Mutating a minibinder against flagellar FliJ

A leucine in a loop near the start of the bacterial flagellar protein FliJ marks the site studied here, where the loop meets helical surfaces carrying both hydrophobic and charged side chains. All structures and binding changes below come from computer prediction, and none is measured at the bench.

The target sequence: MKKFKFRLDTVLKLREFEEKKAKINLGKVITKMEYIKREIEKLNKEIGMGYSEMQELLKETVDGRTLQFFPAYFAGKEAMIKSKKTELSNLNEELNFRRLELRKAEGEFKSIDKLKEKSFEKFKDEIFKKEQNDLDDYTIMKYGRSHE

The starting binder, 93 residues long: MKLTKEDIKKIKEDFKDFEDFDDDDDDDDEDKGLVLVLKAFDKNADKLKNKDDFIEFLDSIEELYSSEPIKEAVEFYKEDADDFLEIAKNKRQ

This is the structural model for those sequences.
């Protein structure tokens, strides 16, 4: 029995590799965005704790250095959050690009994979027809249905 | 549709391995020819609307880049032209 050979198998493997690479690139962006989101959450918690601490200290007489510390502390934390939100906005644009890149790679793989499936069905039909023809030829030769 | 020398140059820049196919040796990788022609097809699929356009496209590649792997690749794609025209149609959707 002849083996099925698909001439574009190397191309199919290349397309599969490109799809896997696109998945990895998308995953890297997602992981980076998740890390930054957790950092923003941590900064917001620190701000909340800072307000709680300031309210406790303001129950007593405090000097001016203490009063200046908290506004600077909150402003620093808010600036860091603002910077990280800008970073997330830029990553969201890259996320969309990587999603589109992955969809393109998936489509390109599937179009060739579908052609391979079609070629395999055609190959099976050809093998089936050949087996029927060989059986018919064997029957004619063995029983001498046609002699000249 | 016919590809120009400029079109082929752009495709070669995207796939640098084919700049090394400037020898006449039969040891050339047949698969690299198939990949080059497929990349050219992918870039021009929206312009390939009928069989005559596809055959002219393939002939222009062979004329401009006449290595043995390209000749074999063009022959392969011509045999399955209807399947690749359907792929091109689906890319326009």
């Amino acid at each position: 029995m002849k083996k099925f050979k698909f001439r574009l198998d190397t191309v199919l493997k290349l397309r599969e590799f490109e799809e896997k690479k696109a998945k990895i690139n998308l995953g890297k962006v997602i992981t980076k965005m998740e890390y930054i989101k957790r950092e923003i959450e941590k900064l917001n918690k620190e701000i909340g704790m800072g307000y709680s601490e300031m309210q406790e200290l303001l129950k007593e007489t405090v000097d001016g250095r203490t009063l200046q510390f908290f506004p600077a502390y909150f402003a620093g934390k808010e600036a860091m959050i603002k910077s990280k939100k800008t970073e997330l906005s830029n990553l969201n644009e890259e996320l969309n690009f990587r999603r589109l890149e992955l969809r393109k790679a998936e489509g390109e793989f599937k179009s060739i994979d579908k052609l391979k499936e079609k070629s395999f069905e055609k190959f099976k039909d050809e093998i089936f027809k050949k087996e029927q023809n060989d059986l018919d030829d064997y029957t004619i030769m063995k029983y001498g249905r046609s002699h000249e | 549709m016919k590809l120009t020398k400029e079109d082929i140059k752009k495709i070669k820049e995207d796939f640098k391995d084919f700049e090394d196919f400037d020898d006449d040796d039969d040891d050339d990788d047949e698969d690299k020819g198939l990949v080059l022609v497929l990349k050219a097809f992918d870039k021009n699929a929206d312009k390939l609307k009928n069989k005559d356009d596809f055959i002219e496209f393939l002939d222009s590649i062979e004329e401009l880049y006449s290595s043995e792997p390209i000749k074999e690749a063009v022959e392969f794609y011509k045999e399955d032209a209807d399947d690749f025209l359907e792929i091109a149609k689906n890319k326009r959707q």

The binder faces FliJ with its second and fourth helices. Each step makes one or more mutations in the template, meaning the best design so far, and is judged against it.

Step 1 puts glutamate in place of Asp27 and isoleucine in place of Val35. Binder Asp27 lies in a loop with no lasting target contact, while Val35, on helix 2, grazes target Val11. Compared with the template, the pair is predicted to roughly preserve affinity. The variant cannot be placed reliably, so its contacts are unknown. Both mutations conserve side-chain character, which may be why little changes. Neither is kept.

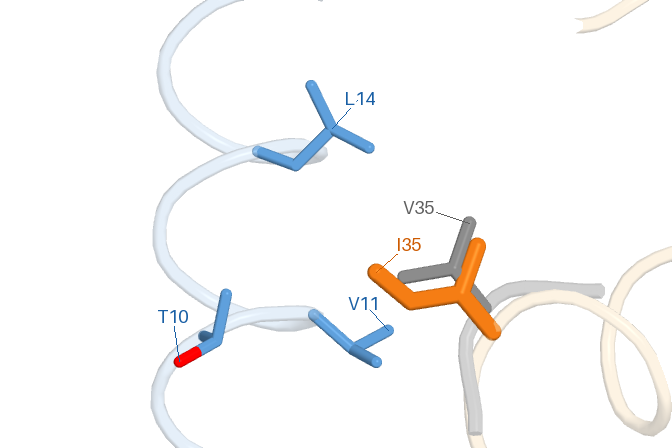
Isoleucine in place of binder Val35, near target Thr10, Val11 and Leu14, with the old side chain gray, the new one orange and the target's residues blue. These views use one predicted model apiece and draw its polar contacts as dashes; some don't hold up in repeat predictions, and the text doesn't count them.

Step 2 tries isoleucine in place of Tyr77 and serine in place of Ile87, both on binder helix 4. Tyr77 brushes target Leu8, and Ile87 rests against target Ser111. With these mutations, the complex is expected to form less readily, and both are dropped. No dependable arrangement emerges. A small polar serine may fail to supply the packing of isoleucine, but losing the tyrosine ring could matter too.

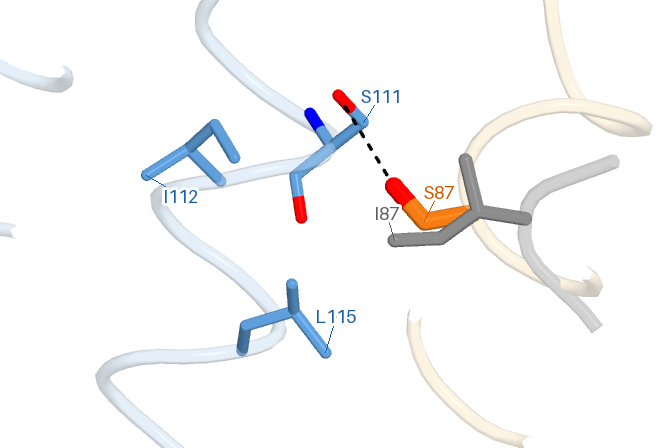
Serine in place of binder Ile87, with target Ser111, Ile112 and Leu115.

Step 3 sets tyrosine in place of Asp80, a helix 4 residue with no persistent hold on the target. The variant's computed affinity comes out about even with the template's. The new ring lies against target Leu115, and binder Phe84 picks up target Ile112. These added contacts bring no clear benefit, for reasons the structure does not reveal, and Asp80 stays.

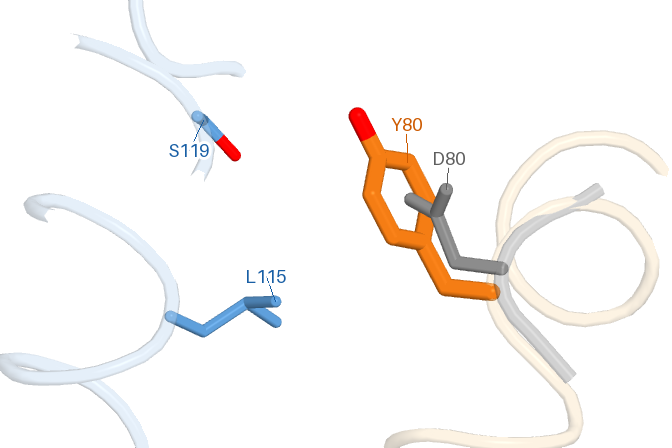
Tyrosine in place of binder Asp80, with target Leu115 and Ser119.

Step 4 introduces lysine in place of Asp52, on binder helix 3 and out of contact with FliJ. The charge reversal is predicted to leave affinity about where the template has it. Lysine finds no target partner either, so the position is probably too remote for its charge to matter. The template is unchanged.

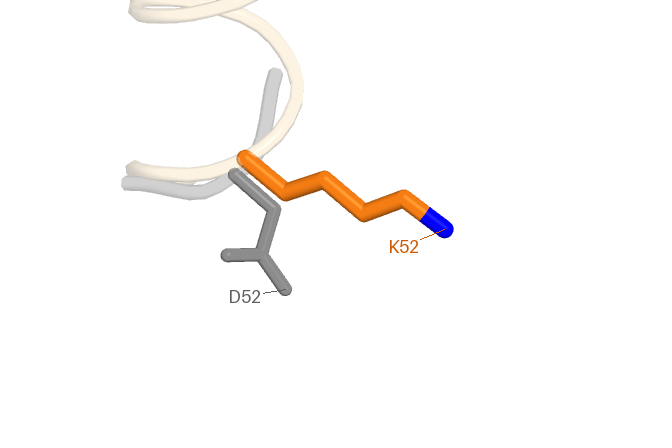
Lysine in place of binder Asp52, with no target residue near enough to draw.

Step 5 puts tryptophan in place of Phe41, which sits on binder helix 2 without consistently touching the target. Upon this mutation, the modelled complex forms less readily, so Phe41 remains. The variant's placement is uncertain, and contacts do not explain the loss. The larger ring might disturb the binder's own packing.

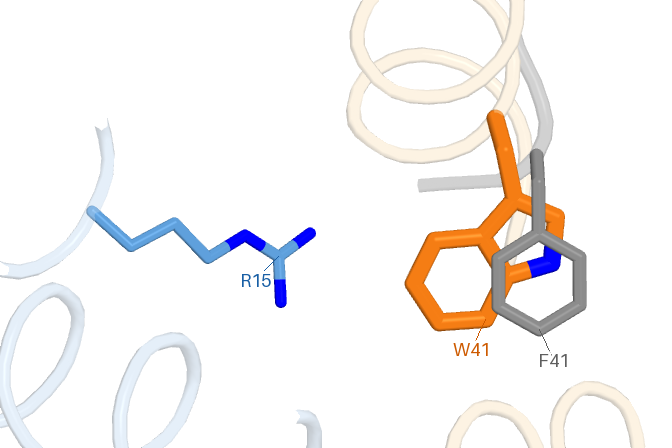
Tryptophan in place of binder Phe41, with target Arg15.

Step 6 combines alanine in place of Leu34 with valine in place of Lys91. Binder Leu34, on helix 2, leans on target Leu8, and Lys91, on helix 4, forms a salt bridge with target Glu108. Set against the template, the predicted affinity comes out behind, and the pair is discarded. There is no trustworthy structure to inspect. Alanine offers less hydrophobic surface and valine cannot pair with a carboxylate, so either mutation could be responsible.

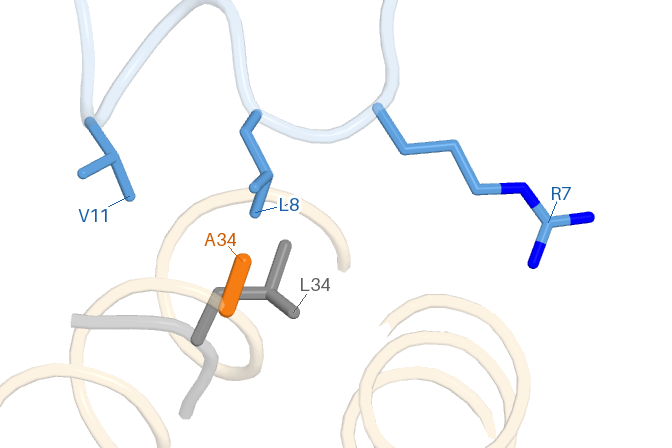
Alanine in place of binder Leu34, with target Arg7, Leu8 and Val11.

Step 7 tests isoleucine in place of Val35 alone, where binder helix 2 just reaches target Val11. The mutation is predicted to maintain about the template's affinity. Its contacts cannot be read with confidence, but the extra carbon appears to be tolerated without being useful. Valine stays.

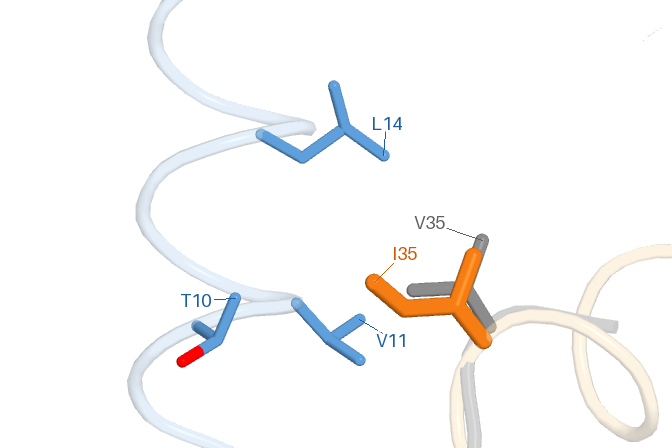
Isoleucine in place of binder Val35, with target Thr10, Val11 and Leu14.

Step 8 sets valine in place of Asp83. This aspartate on binder helix 4 lies against target Leu115 and Lys118 and makes a salt bridge with the lysine. With valine there, the complex is expected to form less readily, and the mutation is set aside. The bound geometry is unresolved. Valine might suit the neighbouring leucine, but it gives up the charge pairing, which is a plausible cause of the loss.

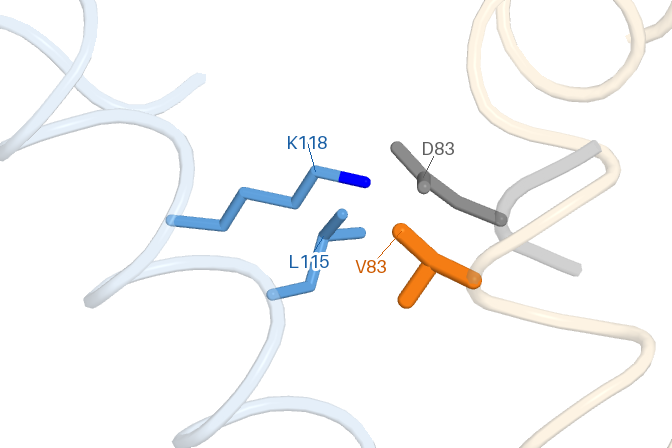
Valine in place of binder Asp83, with target Leu115 and Lys118.

Step 9 brings tryptophan in place of Glu30 and glutamine in place of Asp83. Both binder residues make salt bridges, Glu30 from helix 2 to target Arg7 and Asp83 to target Lys118. The variant's computed affinity falls behind the template's, so neither mutation is kept. No reliable placement is found. Removing acidic partners for these basic residues probably costs attraction, although the share of each mutation is unknown.

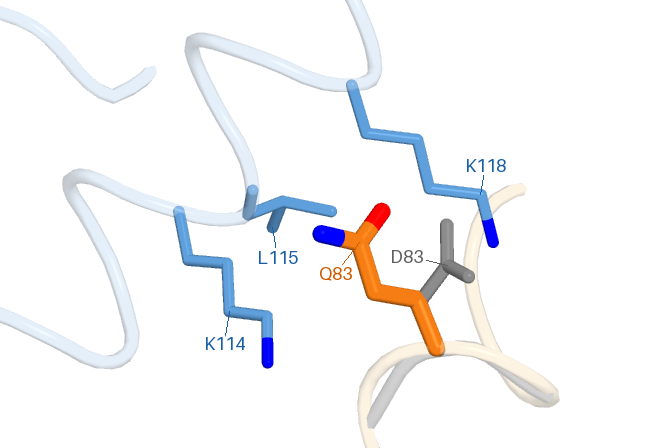
Glutamine in place of binder Asp83, overlaid on the earlier design's pose, with target Lys114, Leu115 and Lys118.

Step 10 tries leucine in place of Phe76, whose ring on binder helix 4 rests on Arg7 and Leu8 in the target's loop. Compared with the template, the mutation is predicted to enhance affinity greatly. Leucine touches the same residues, but the surrounding interface shifts. Binder Leu38 gains target Arg15, binder Asp80 reaches target Leu115, and binder Glu79 takes over from Glu30 in the salt bridge to target Arg7. Binder Leu34 leaves target Leu8, and binder Asp42 is no longer close to the like charge of target Glu108. A smaller aliphatic side chain may let the helices settle more comfortably against FliJ. This variant becomes the template.

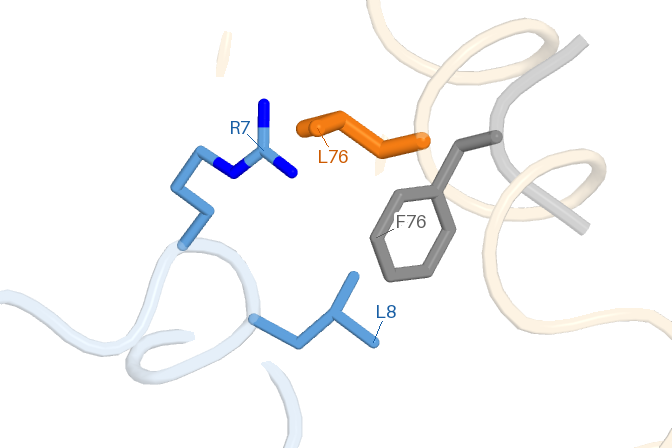
Leucine in place of binder Phe76, with target Arg7 and Leu8.

Step 11 puts glutamate in place of binder Asp80, which now touches target Leu115. Upon this mutation, the modelled complex forms about as readily as before. Glutamate keeps that contact, and binder Tyr77 settles onto target Leu8. A longer acid presumably offers a hydrophobic neighbour little that the shorter one does not. The template stands.

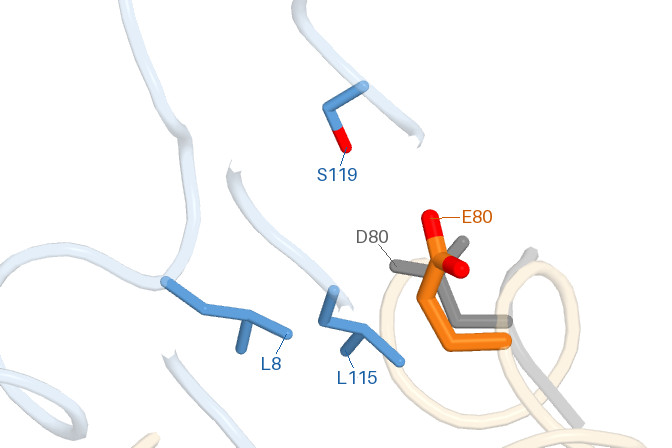
Glutamate in place of binder Asp80, with target Leu8, Leu115 and Ser119.

Step 12 pairs tryptophan in place of Asp42 with asparagine in place of Asp83. Binder Asp42, on helix 2, forms a salt bridge with target Arg15, while binder Asp83 touches target Leu115 and pairs with target Lys118. The predicted affinity comes out far behind the template's, and both mutations are rejected. The new contacts are uncertain, but neither replacement can form a salt bridge. Lost charge pairing is a likely cause, perhaps compounded by the bulk of tryptophan, and the two effects cannot be separated.

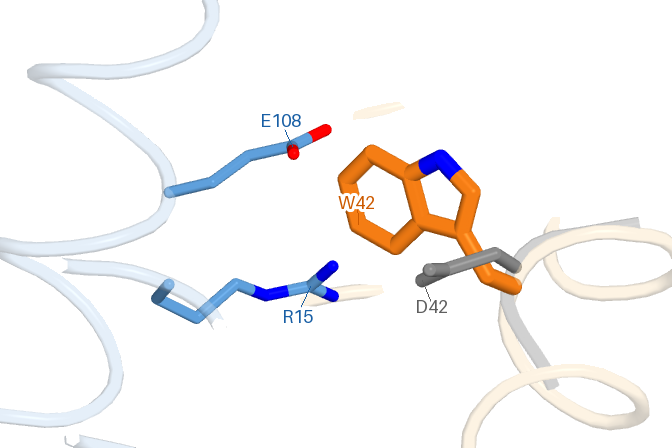
Tryptophan in place of binder Asp42, overlaid on the earlier design's pose, with target Arg15 and Glu108.

Step 13 introduces glutamate in place of Leu38, which extends from binder helix 2 to target Val11 and Arg15. The mutation is predicted to reduce affinity sharply relative to the template. Yet glutamate keeps those contacts, adds target Leu14 and forms a salt bridge with Arg15. Binder Leu34, Lys39 and Tyr77 also gain contacts, with target Val11, Leu14 and Leu8 respectively. The likely explanation is that stripping water from a carboxylate among hydrophobic side chains costs more than these contacts return. Leu38 is retained.

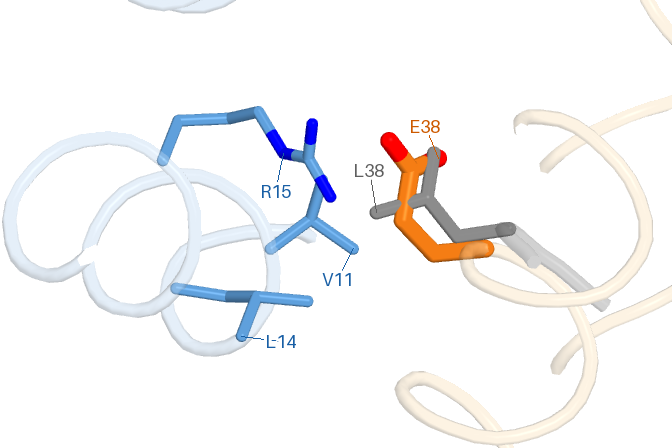
Glutamate in place of binder Leu38, with target Val11, Leu14 and Arg15.

Step 14 sets isoleucine in place of Leu76 and tyrosine in place of Asp80. On binder helix 4, Leu76 meets target Arg7 and Leu8, and Asp80 meets target Leu115. With both mutations, the complex is expected to form more readily. Isoleucine keeps the loop contacts, while tyrosine spans target Phe6, Leu8 and Leu115 and hydrogen bonds to target Ser119. Binder Tyr77 gains target Leu8 and binder Lys91 packs against target Glu108, though binder Phe84 loses target Leu115. A ring linking the target's loop and helix could explain the gain. However, the same tyrosine made little difference alongside Phe76 in step 3, so any benefit may depend on its neighbour, and neither mutation can be credited alone. Both enter the template.

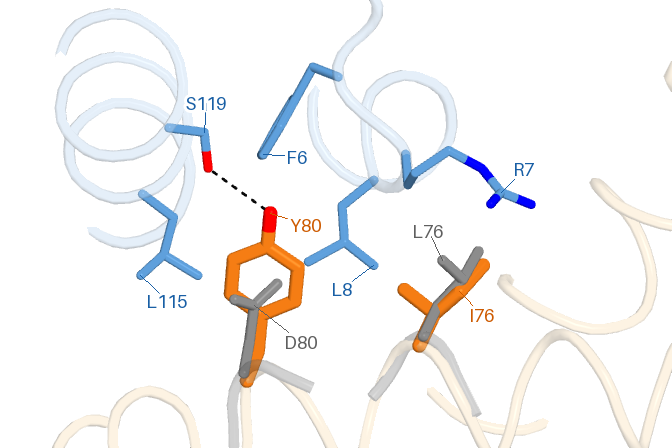
Tyrosine in place of binder Asp80 and isoleucine in place of binder Leu76, with target Phe6, Arg7, Leu8, Leu115 and Ser119.

Step 15 tries isoleucine in place of binder Val35, which in this template rests against target Leu14. The variant's computed affinity comes out about even. Isoleucine keeps that contact and also reaches target Thr10, but the extra surface is apparently too small to matter. Valine is kept.

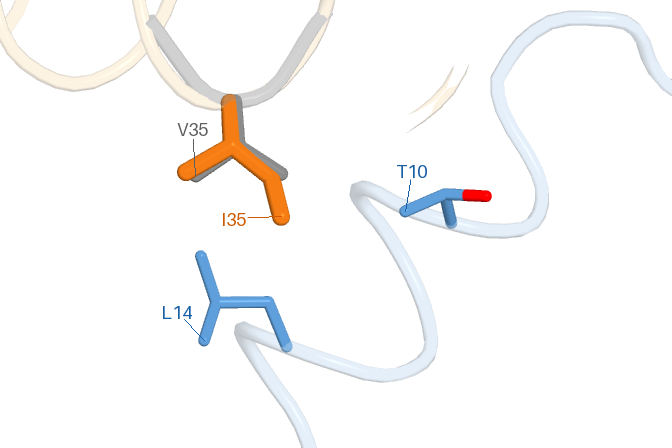
Isoleucine in place of binder Val35, with target Thr10 and Leu14.

The best design overall comes from step 14, with isoleucine in place of the original Phe76 and tyrosine in place of Asp80. It is predicted to bind far better than the starting binder, and its interface is modelled with moderate confidence.

The final sequence: MKLTKEDIKKIKEDFKDFEDFDDDDDDDDEDKGLVLVLKAFDKNADKLKNKDDFIEFLDSIEELYSSEPIKEAVEIYKEYADDFLEIAKNKRQ

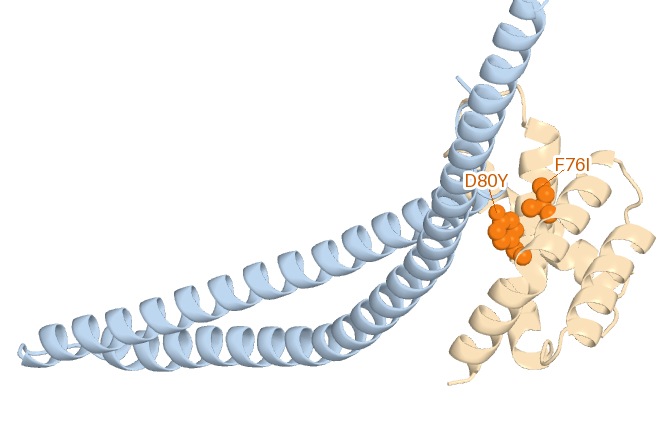
The whole final complex, with the target pale blue, the binder pale orange and the changed binder side chains, Ile76 and Tyr80, as orange spheres.

The predictions favor a binder that covers the target's Leu8, Val11, Ile112 and Leu115 with well-fitted hydrophobic side chains. The clearest preference is at binder position 76, against target Arg7 and Leu8, where leucine fares far better than phenylalanine. Isoleucine there together with tyrosine at position 80 does better still, with the ring reaching from the target's loop to its helix. Binder position 38 favors leucine over glutamate, even with a salt bridge on offer. Binder Tyr77, Phe84 and Ile87 extend the packing, while position 35 accepts valine or isoleucine.

Around this hydrophobic centre, the predictions favor keeping complementary charges: binder Asp83 with target Lys118, binder Asp42 with target Arg15, and binder Lys91 with target Glu108. The case is firmest for Asp83, since every variant lacking it fares worse and the other two are mutated only in pairs. The changes to avoid are neutralizing those charges, enlarging binder Phe41 to tryptophan, and pushing an acid against target Val11 and Leu14 for the sake of extra contacts.